Q: The target is 8-oxo-dGTP diphosphatase from Bacillota, with this sequence: MKTMEIVCGILHDEDGYLIARRGKGIHENIWEFPGGKVENGETKEEAILRELKEELNLTCQVEGYLTSIDDVREDVVLHVHAYRCKVICGEMKLRVHHEVCKVRLDEIYAYPFEKADAPILEALRVYEGKSKEN

The starting design is a 63-residue minibinder: GLEEGYTEEDAIRMLQELIELYDRGEYERAREAALRLLEVVRNVPNFYEAVRSSLAKIEEAMQ

Structure prediction before any mutation:
Amino acid sequence: MKTMEIVCGILHDEDGYLIARRGKGIHENIWEFPGGKVENGETKEEAILRELKEELNLTCQVEGYLTSIDDVREDVVLHVHAYRCKVICGEMKLRVHHEVCKVRLDEIYAYPFEKADAPILEALRVYEGKSKEN
Amino acid sequence: GLEEGYTEEDAIRMLQELIELYDRGEYERAREAALRLLEVVRNVPNFYEAVRSSLAKIEEAMQ
Repeated sequence: MKTMEIVCGILHDEDGYLIARRGKGIHENIWEFPGGKVENGETKEEAILRELKEELNLTCQVEGYLTSIDDVREDVVLHVHAYRCKVICGEMKLRVHHEVCKVRLDEIYAYPFEKADAPILEALRVYEGKSKEN
Repeated sequence: GLEEGYTEEDAIRMLQELIELYDRGEYERAREAALRLLEVVRNVPNFYEAVRSSLAKIEEAMQ
């Protein structure tokens, strides 16, 4: 079975978490965190910073690793690695996405997410709980 | 909110299931799954509209 390394970026500010949709056809209304494939010769952190610049025109900094999940498909396993990121600068441009929204975590479940990304939402809930205790 | 007895995880799973049925070409089953999910998410506007859009694609494929 083939494997593929994917990264996604968790961008959060006072307005909420950035979520996006890019699918086609029946998938067009499914929300996700922005990201893409890790290319040859890059680290996972390099890949997510490149993807955020390419897809959204945002220059970002990685704040930390959040979690990894497996998206098992018929002939491939996607290993998805989620990184918390901070926007440093840039004017957002939607180069591949149809729409983005910023949503608070307590409203994020009102958006239909890809099933594979649901564990990332749970990891964020845990992360926010720990951050508030400190 | 969601129909009583359903969680957000349930709704996400139900959406995945109807999409999988659609991708396999099982359009009548996909339509039935979409109609059921519409009732579950009737009071969640973003989710409801996404399922309405999916239902339209399913019905188009059945033409």

Every structure and binding outcome here is a computed prediction, with nothing measured.

Would I12M in the binder be a gain or a loss for binding?

A: Neither, by prediction. I12, on binder helix 1, rests against the target's K115, while methionine lies against its Y109 and F113. One hydrophobic fit seems as good as the other, so the starting design remains the template, the design on which the next variant is built.

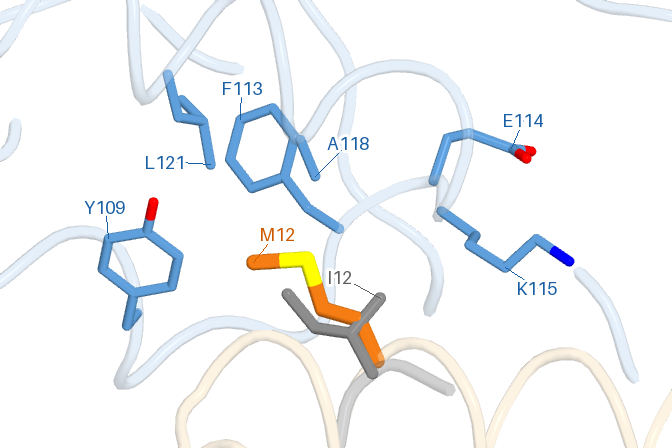
I12M, with the old side chain in gray, the new one in orange, and target residues including Y109, F113 and K115 in blue. Only one of the repeated predictions is pictured each time, with dashes for its possible hydrogen bonds; a bond that most other predictions lack is treated as absent in the text.

Q: True or false: D23V with F47Y would cost the binder some of its binding.

A: True, predicted binding drops. In the template, D23 on helix 1 only grazes target I26 and H27, and F47 on helix 3 sits against target P112. The variant cannot be placed reliably, so its contacts are unknown, and neither mutation can be blamed alone. Both are dropped.

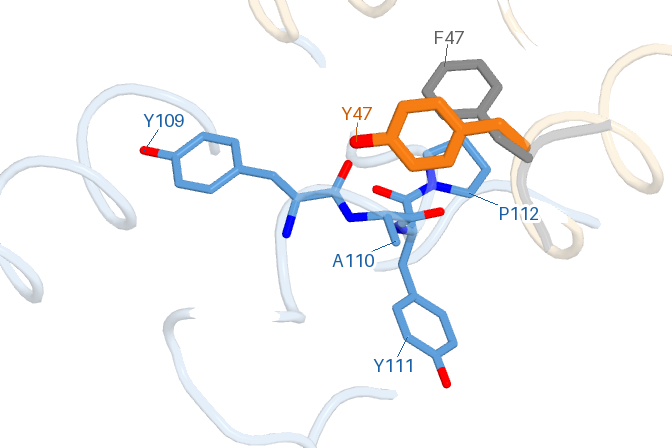
F47Y overlaid on the template's pose, beside target Y109, A110, Y111 and P112.

Q: Before I put S53H on the order sheet, does it hurt binding?

A: No, it is modelled as essentially neutral. S53 on helix 3 hydrogen-bonds to E28 and N29 in a target loop. Histidine touches both and keeps the E28 bond, but trades the N29 bond for one to the target's G25 backbone. That looks like an even exchange, and serine stays.

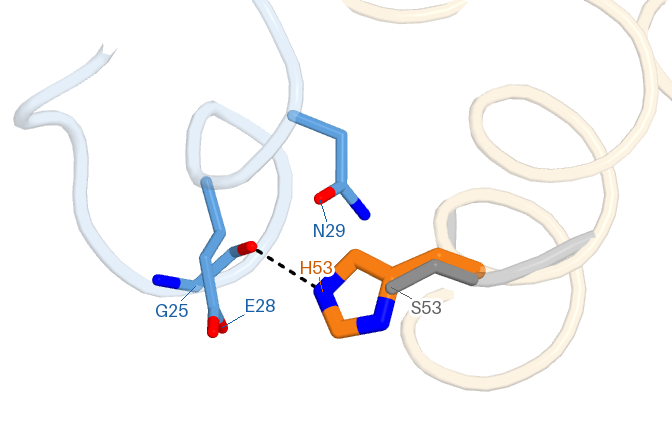
S53H with target G25, E28 and N29.

Q: Would D23N alone be a gain or a loss?

A: A predicted loss, with no dependable placement for the variant. Asparagine is about the size of aspartate but neutral, so the negative charge may matter. D23's faint contact with target I26 and H27 doesn't itself explain the result. The template is unchanged.

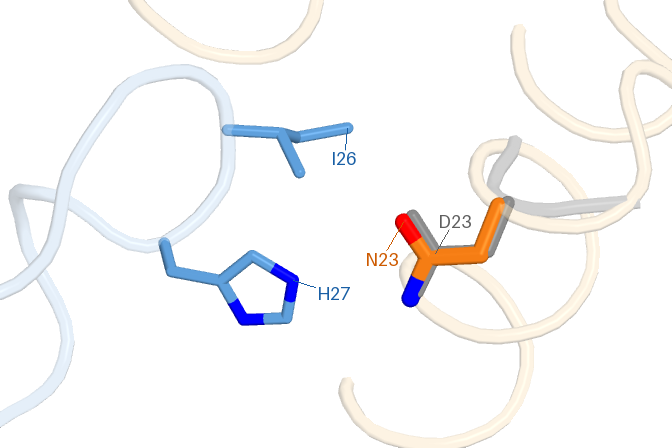
D23N overlaid on the template's pose, near target I26 and H27.

Q: True or false: I12Q would cost some binding.

A: False; predicted binding improves greatly. Where isoleucine leans on target K115, glutamine hydrogen-bonds to the target backbone at Y111 and F113 and touches A118. Its amide probably satisfies backbone groups in this loop that isoleucine and methionine cannot. Elsewhere, binder E8 and E20 gain salt bridges to target R125 and K115 respectively, and binder F47 meets target Y111. This variant becomes the template.

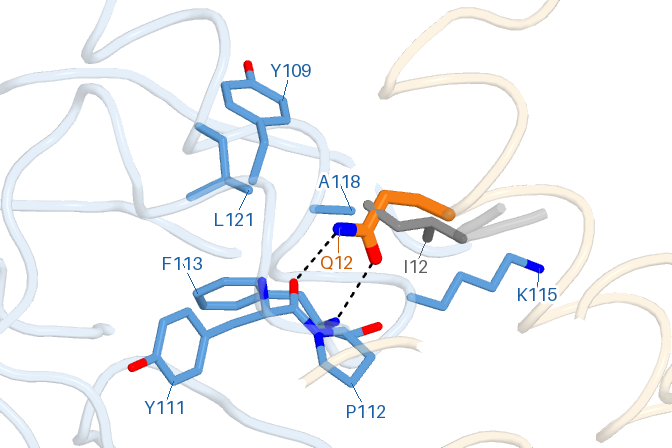
I12Q among target Y111, F113, K115 and A118.

Q: Before I order F47V, tell me: does it hurt binding?

A: Yes, predicted binding suffers badly. F47 lies across target A110, Y111 and P112, and its backbone hydrogen-bonds to that of A110. Short, branched valine probably cannot cover this stretch, though the variant's pose is too uncertain to show it. F47 stays.

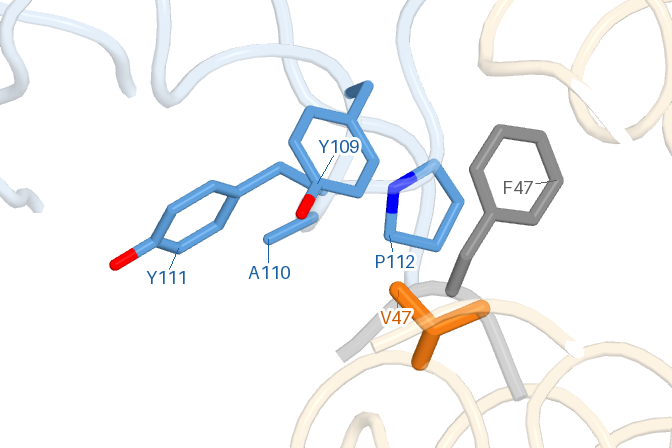
F47V beside target Y109, A110, Y111 and P112.

Q: Is E8Y a gain or a loss?

A: A computed gain. E8 on helix 1 touches target Y109 and pairs with R125. Tyrosine gives up that salt bridge, but keeps the target's Y109, reaches L121 and hydrogen-bonds to the Y111 backbone. A ring with a polar tip seems to suit this patch, even though binder Q12 loses its own Y111 bond, L15 leaves target P112, and E20 loses its bridge to target K115. Y8 joins the template.

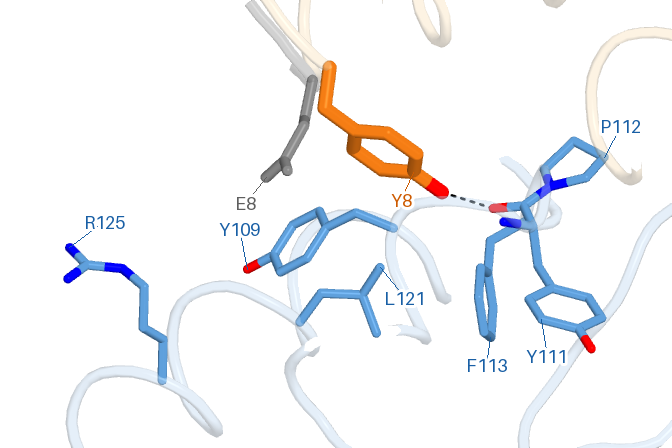
E8Y with target Y109, Y111, L121 and R125.

Q: True or false: D23E with N46P would weaken binding.

A: False; the pair is predicted to strengthen it. D23 has no stable contact here, whereas the longer glutamate keeps the charge and hydrogen-bonds to target H27. On helix 3, N46 touches and hydrogen-bonds to target Y111; proline loses the bond but nestles against both A110 and Y111. Binder F47 also gains contact with target A110. Either mutation could be responsible, and both enter the template.

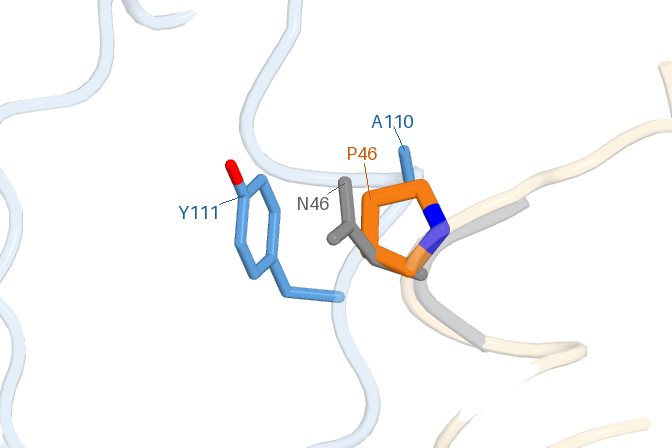
N46P next to target A110 and Y111.

Q: Before L15I goes on the order sheet, does it hurt binding?

A: No, the prediction is about level. L15 on helix 1 touches target I30. Isoleucine keeps that and adds target P112, while binder I19 also meets I30. These extra contacts bring no clear benefit, so the template keeps leucine.

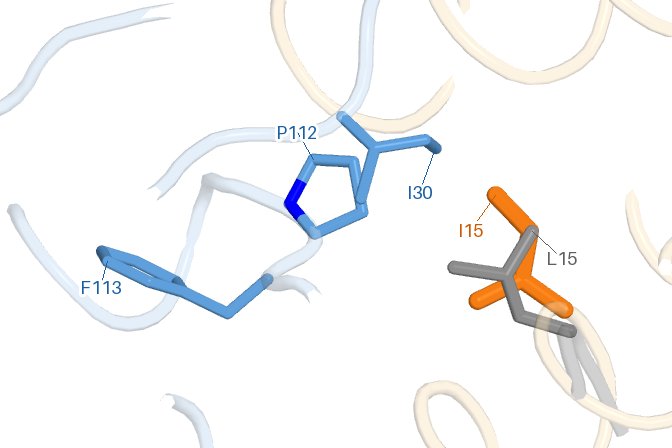
L15I with target I30, P112 and F113.

Q: Would F47V be a gain or a loss on the current template?

A: A large predicted loss again. F47 still covers target A110, Y111 and P112, and the valine variant again has no trustworthy pose. The mutations adopted since apparently cannot make up for the missing ring, and F47 stays.

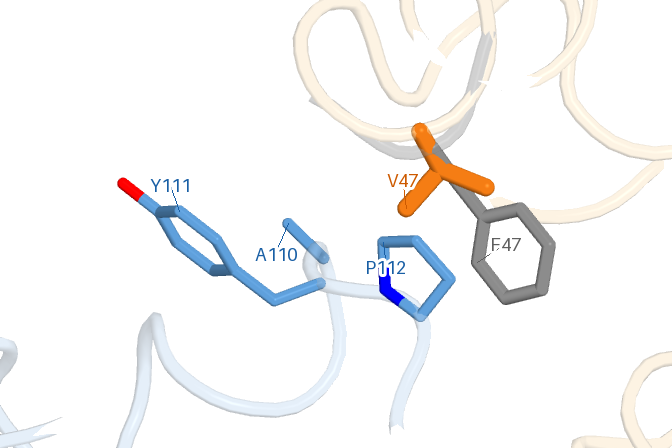
F47V overlaid on the template's pose, by target A110, Y111 and P112.

Q: True or false: Q12V with I58L would cost some binding.

A: True, modelled binding falls. Q12 bonds to the target's F113 backbone and touches F113 and A118, while valine, with no polar group, just meets K115. On helix 3, I58 rests on target I26, but leucine finds no lasting partner, and binder K57 also leaves I26. Binder Y8 gains a bond to the F113 backbone and I19 contacts target I30, apparently without compensating. Either mutation may be at fault, and neither is kept.

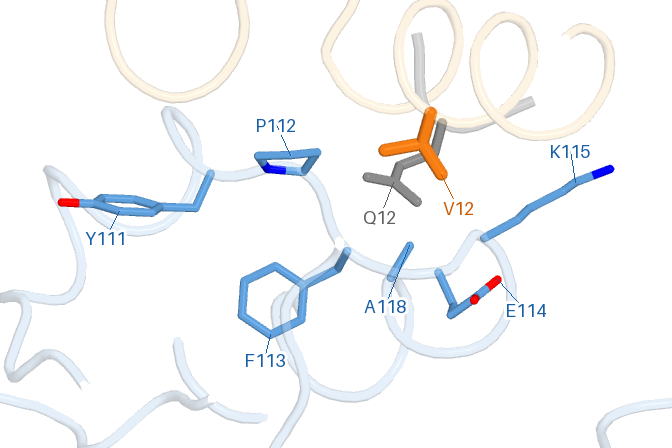
Q12V near target F113, K115 and A118.

Q: Before I order Q12I with Q16R, does that pair hurt binding?

A: Yes, expected binding suffers greatly. Isoleucine touches target P112, F113, K115 and A118 but cannot make glutamine's hydrogen bond. On helix 1, R16 keeps Q16's contact with target K115 while bringing positive charge near target R73. Binder F47 also loses its packing against target A110. The missing bond and charge repulsion are both plausible causes, and the template stands.

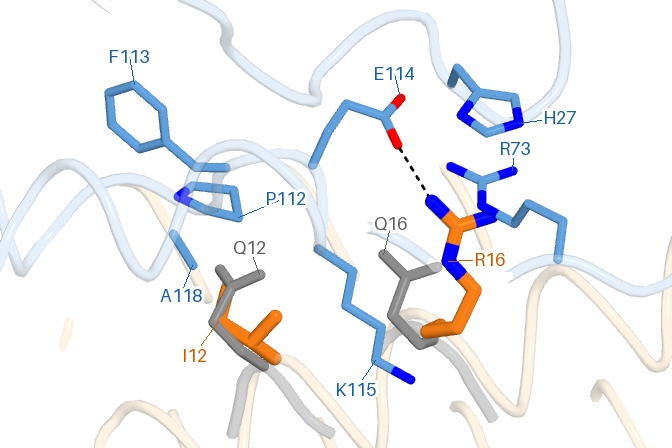
Q12I and Q16R with target R73, P112, F113, K115 and A118.

Q: Would Q16Y with S53K be a gain or a loss?

A: Neither one, as computed. Tyrosine keeps the contact with target K115, adds E114, and hydrogen-bonds to the F113 and K115 backbone. Lysine touches target N29 without serine's hydrogen bond. Binder Q12 loses its packing against target F113 and A118, and binder S54 its bond to the target's I26 backbone. Gains and losses may cancel, and neither mutation is adopted.

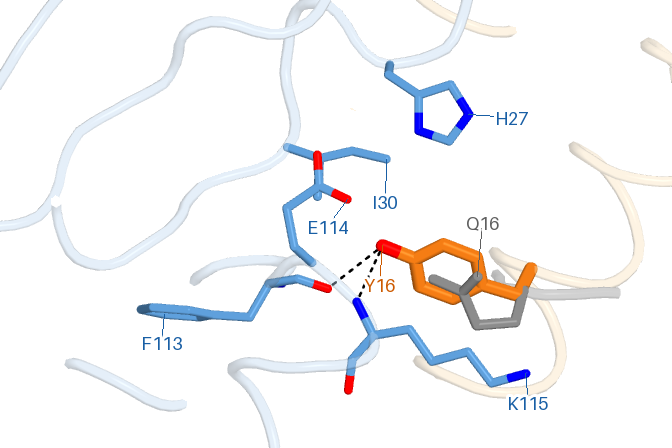
Q16Y beside target F113, E114 and K115.

Q: True or false: L18E with F47R would cost some binding.

A: False; predicted binding is retained. Position 18 on helix 1 only brushes target I26 with either residue. Arginine preserves F47's contacts with target A110, Y111 and P112, including the backbone bond, and adds hydrogen bonds to the Y109 and Y111 backbone. Its long chain and flat tip may stand in for the ring. Binder L15 gains target P112, but Y8 loses its Y111 bond and L121 contact, and binder I19 leaves target H27. The template is unchanged.

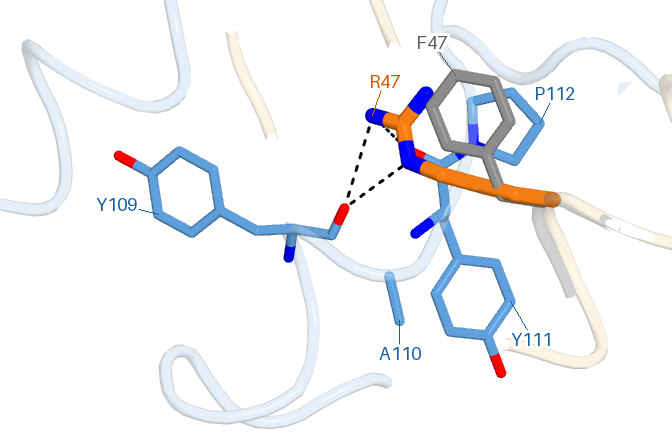
F47R with target Y109, A110, Y111 and P112.

Q: Before I add Y22F with F47M to the order, does it hurt binding?

A: Yes, modelled binding suffers. Position 22 on helix 1 touches target I26 with or without its hydroxyl. Methionine keeps only target P112, losing F47's hold on A110 and Y111. Binder Y8 and I19 shed the same contacts as in the previous variant, although Y8, L15 and Q16 pick up others. Poorer coverage at 47 is a likely cause, but the pair doesn't isolate it. Both are dropped.

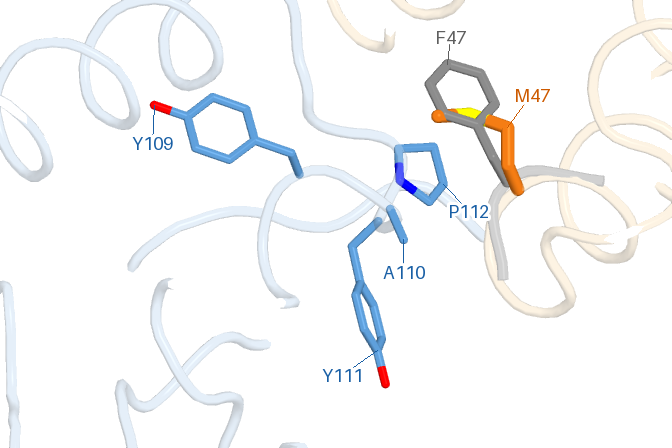
F47M near target Y109, A110, Y111 and P112.

Q: Is Y8I with Q16Y a gain or a loss?

A: A large loss, by prediction. Isoleucine keeps target Y109 but lacks tyrosine's L121 contact and Y111 backbone bond. Y16 again bonds to the target's F113 and K115 backbone. Binder S53 gains a bond to target E28, while Q12 and S54 lose target A118 and I26 respectively. Since Q16Y is tolerated alongside S53K, suspicion falls on Y8I, though it is not tried alone. The template stays.

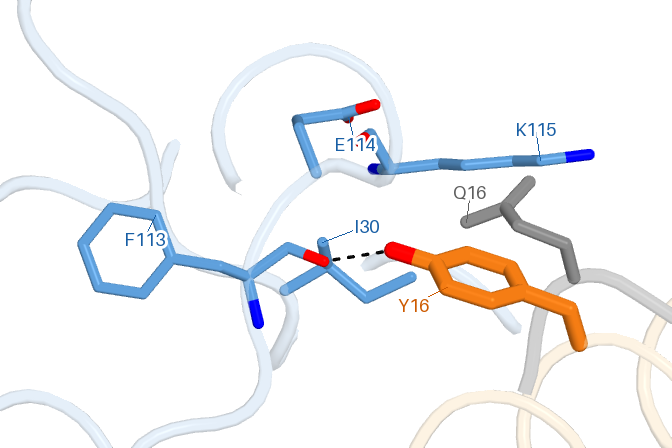
Q16Y with target I30, F113, E114 and K115.

Q: True or false: K57E would cost the binder some binding.

A: True, and the predicted loss is large. K57 on helix 3 lies along target G25 and I26 and forms a salt bridge with E28. Glutamate still touches I26 and bonds to its backbone, but the bridge is gone. Other contacts shift too: binder A50 and S54 gain bonds to target N29, while binder Y8, Q12 and I19 lose some packing. Reversing the charge beside the acidic E28 is the likeliest cause, and lysine stays.

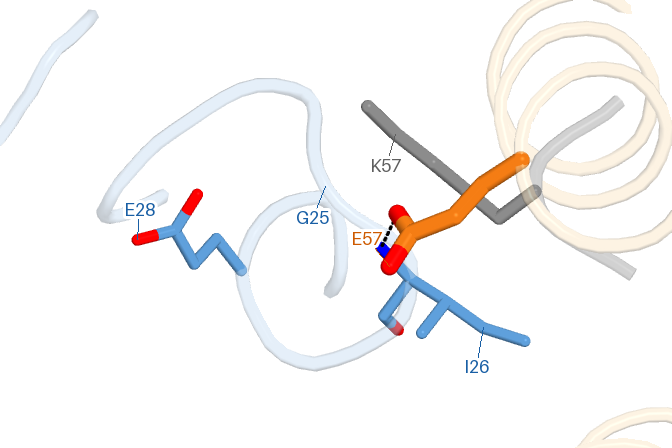
K57E beside target G25, I26 and E28.

Q: Which design ranks best overall?

A: The template carrying E8Y, I12Q, D23E and N46P. It is predicted to bind far better than the start, with a confidently modelled interface. Its sequence is: GLEEGYTYEDAQRMLQELIELYERGEYERAREAALRLLEVVRNVPPFYEAVRSSLAKIEEAMQ

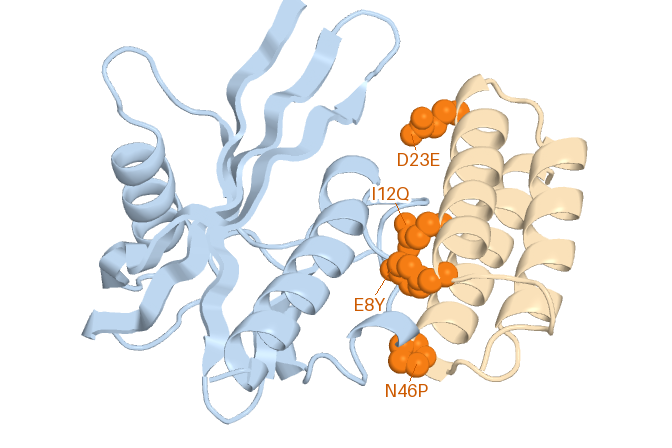
The whole final complex, with the target in pale blue, the binder in pale orange, and side chains that differ from the start as orange spheres.

Q: What does this target want from a binder?

A: The predictions favor binder helices 1 and 3 engaging two stretches of the target. Along the target's Y109 to K115, they favor side chains that combine packing with hydrogen bonds to the backbone, above all glutamine at binder position 12, then tyrosine at 8. Position 47 does best covering target A110, Y111 and P112, as phenylalanine does; arginine is tolerated there alongside L18E.

At the target's G25 to I30 loop, they favor lysine at 57 facing E28, and the best design sets its L15, I19, Y22 and I58 against the patch around target I26 and I30. Binder E23 and P46 are favored as a pair, while positions 15 and 53 allow some variation.

They argue against valine at 47, glutamate at 57 and asparagine at 23, and against returning to a hydrophobic residue at 12. With less certainty, because these come in pairs, they also disfavor isoleucine at 8, methionine or tyrosine at 47, and arginine at 16 near the target's R73.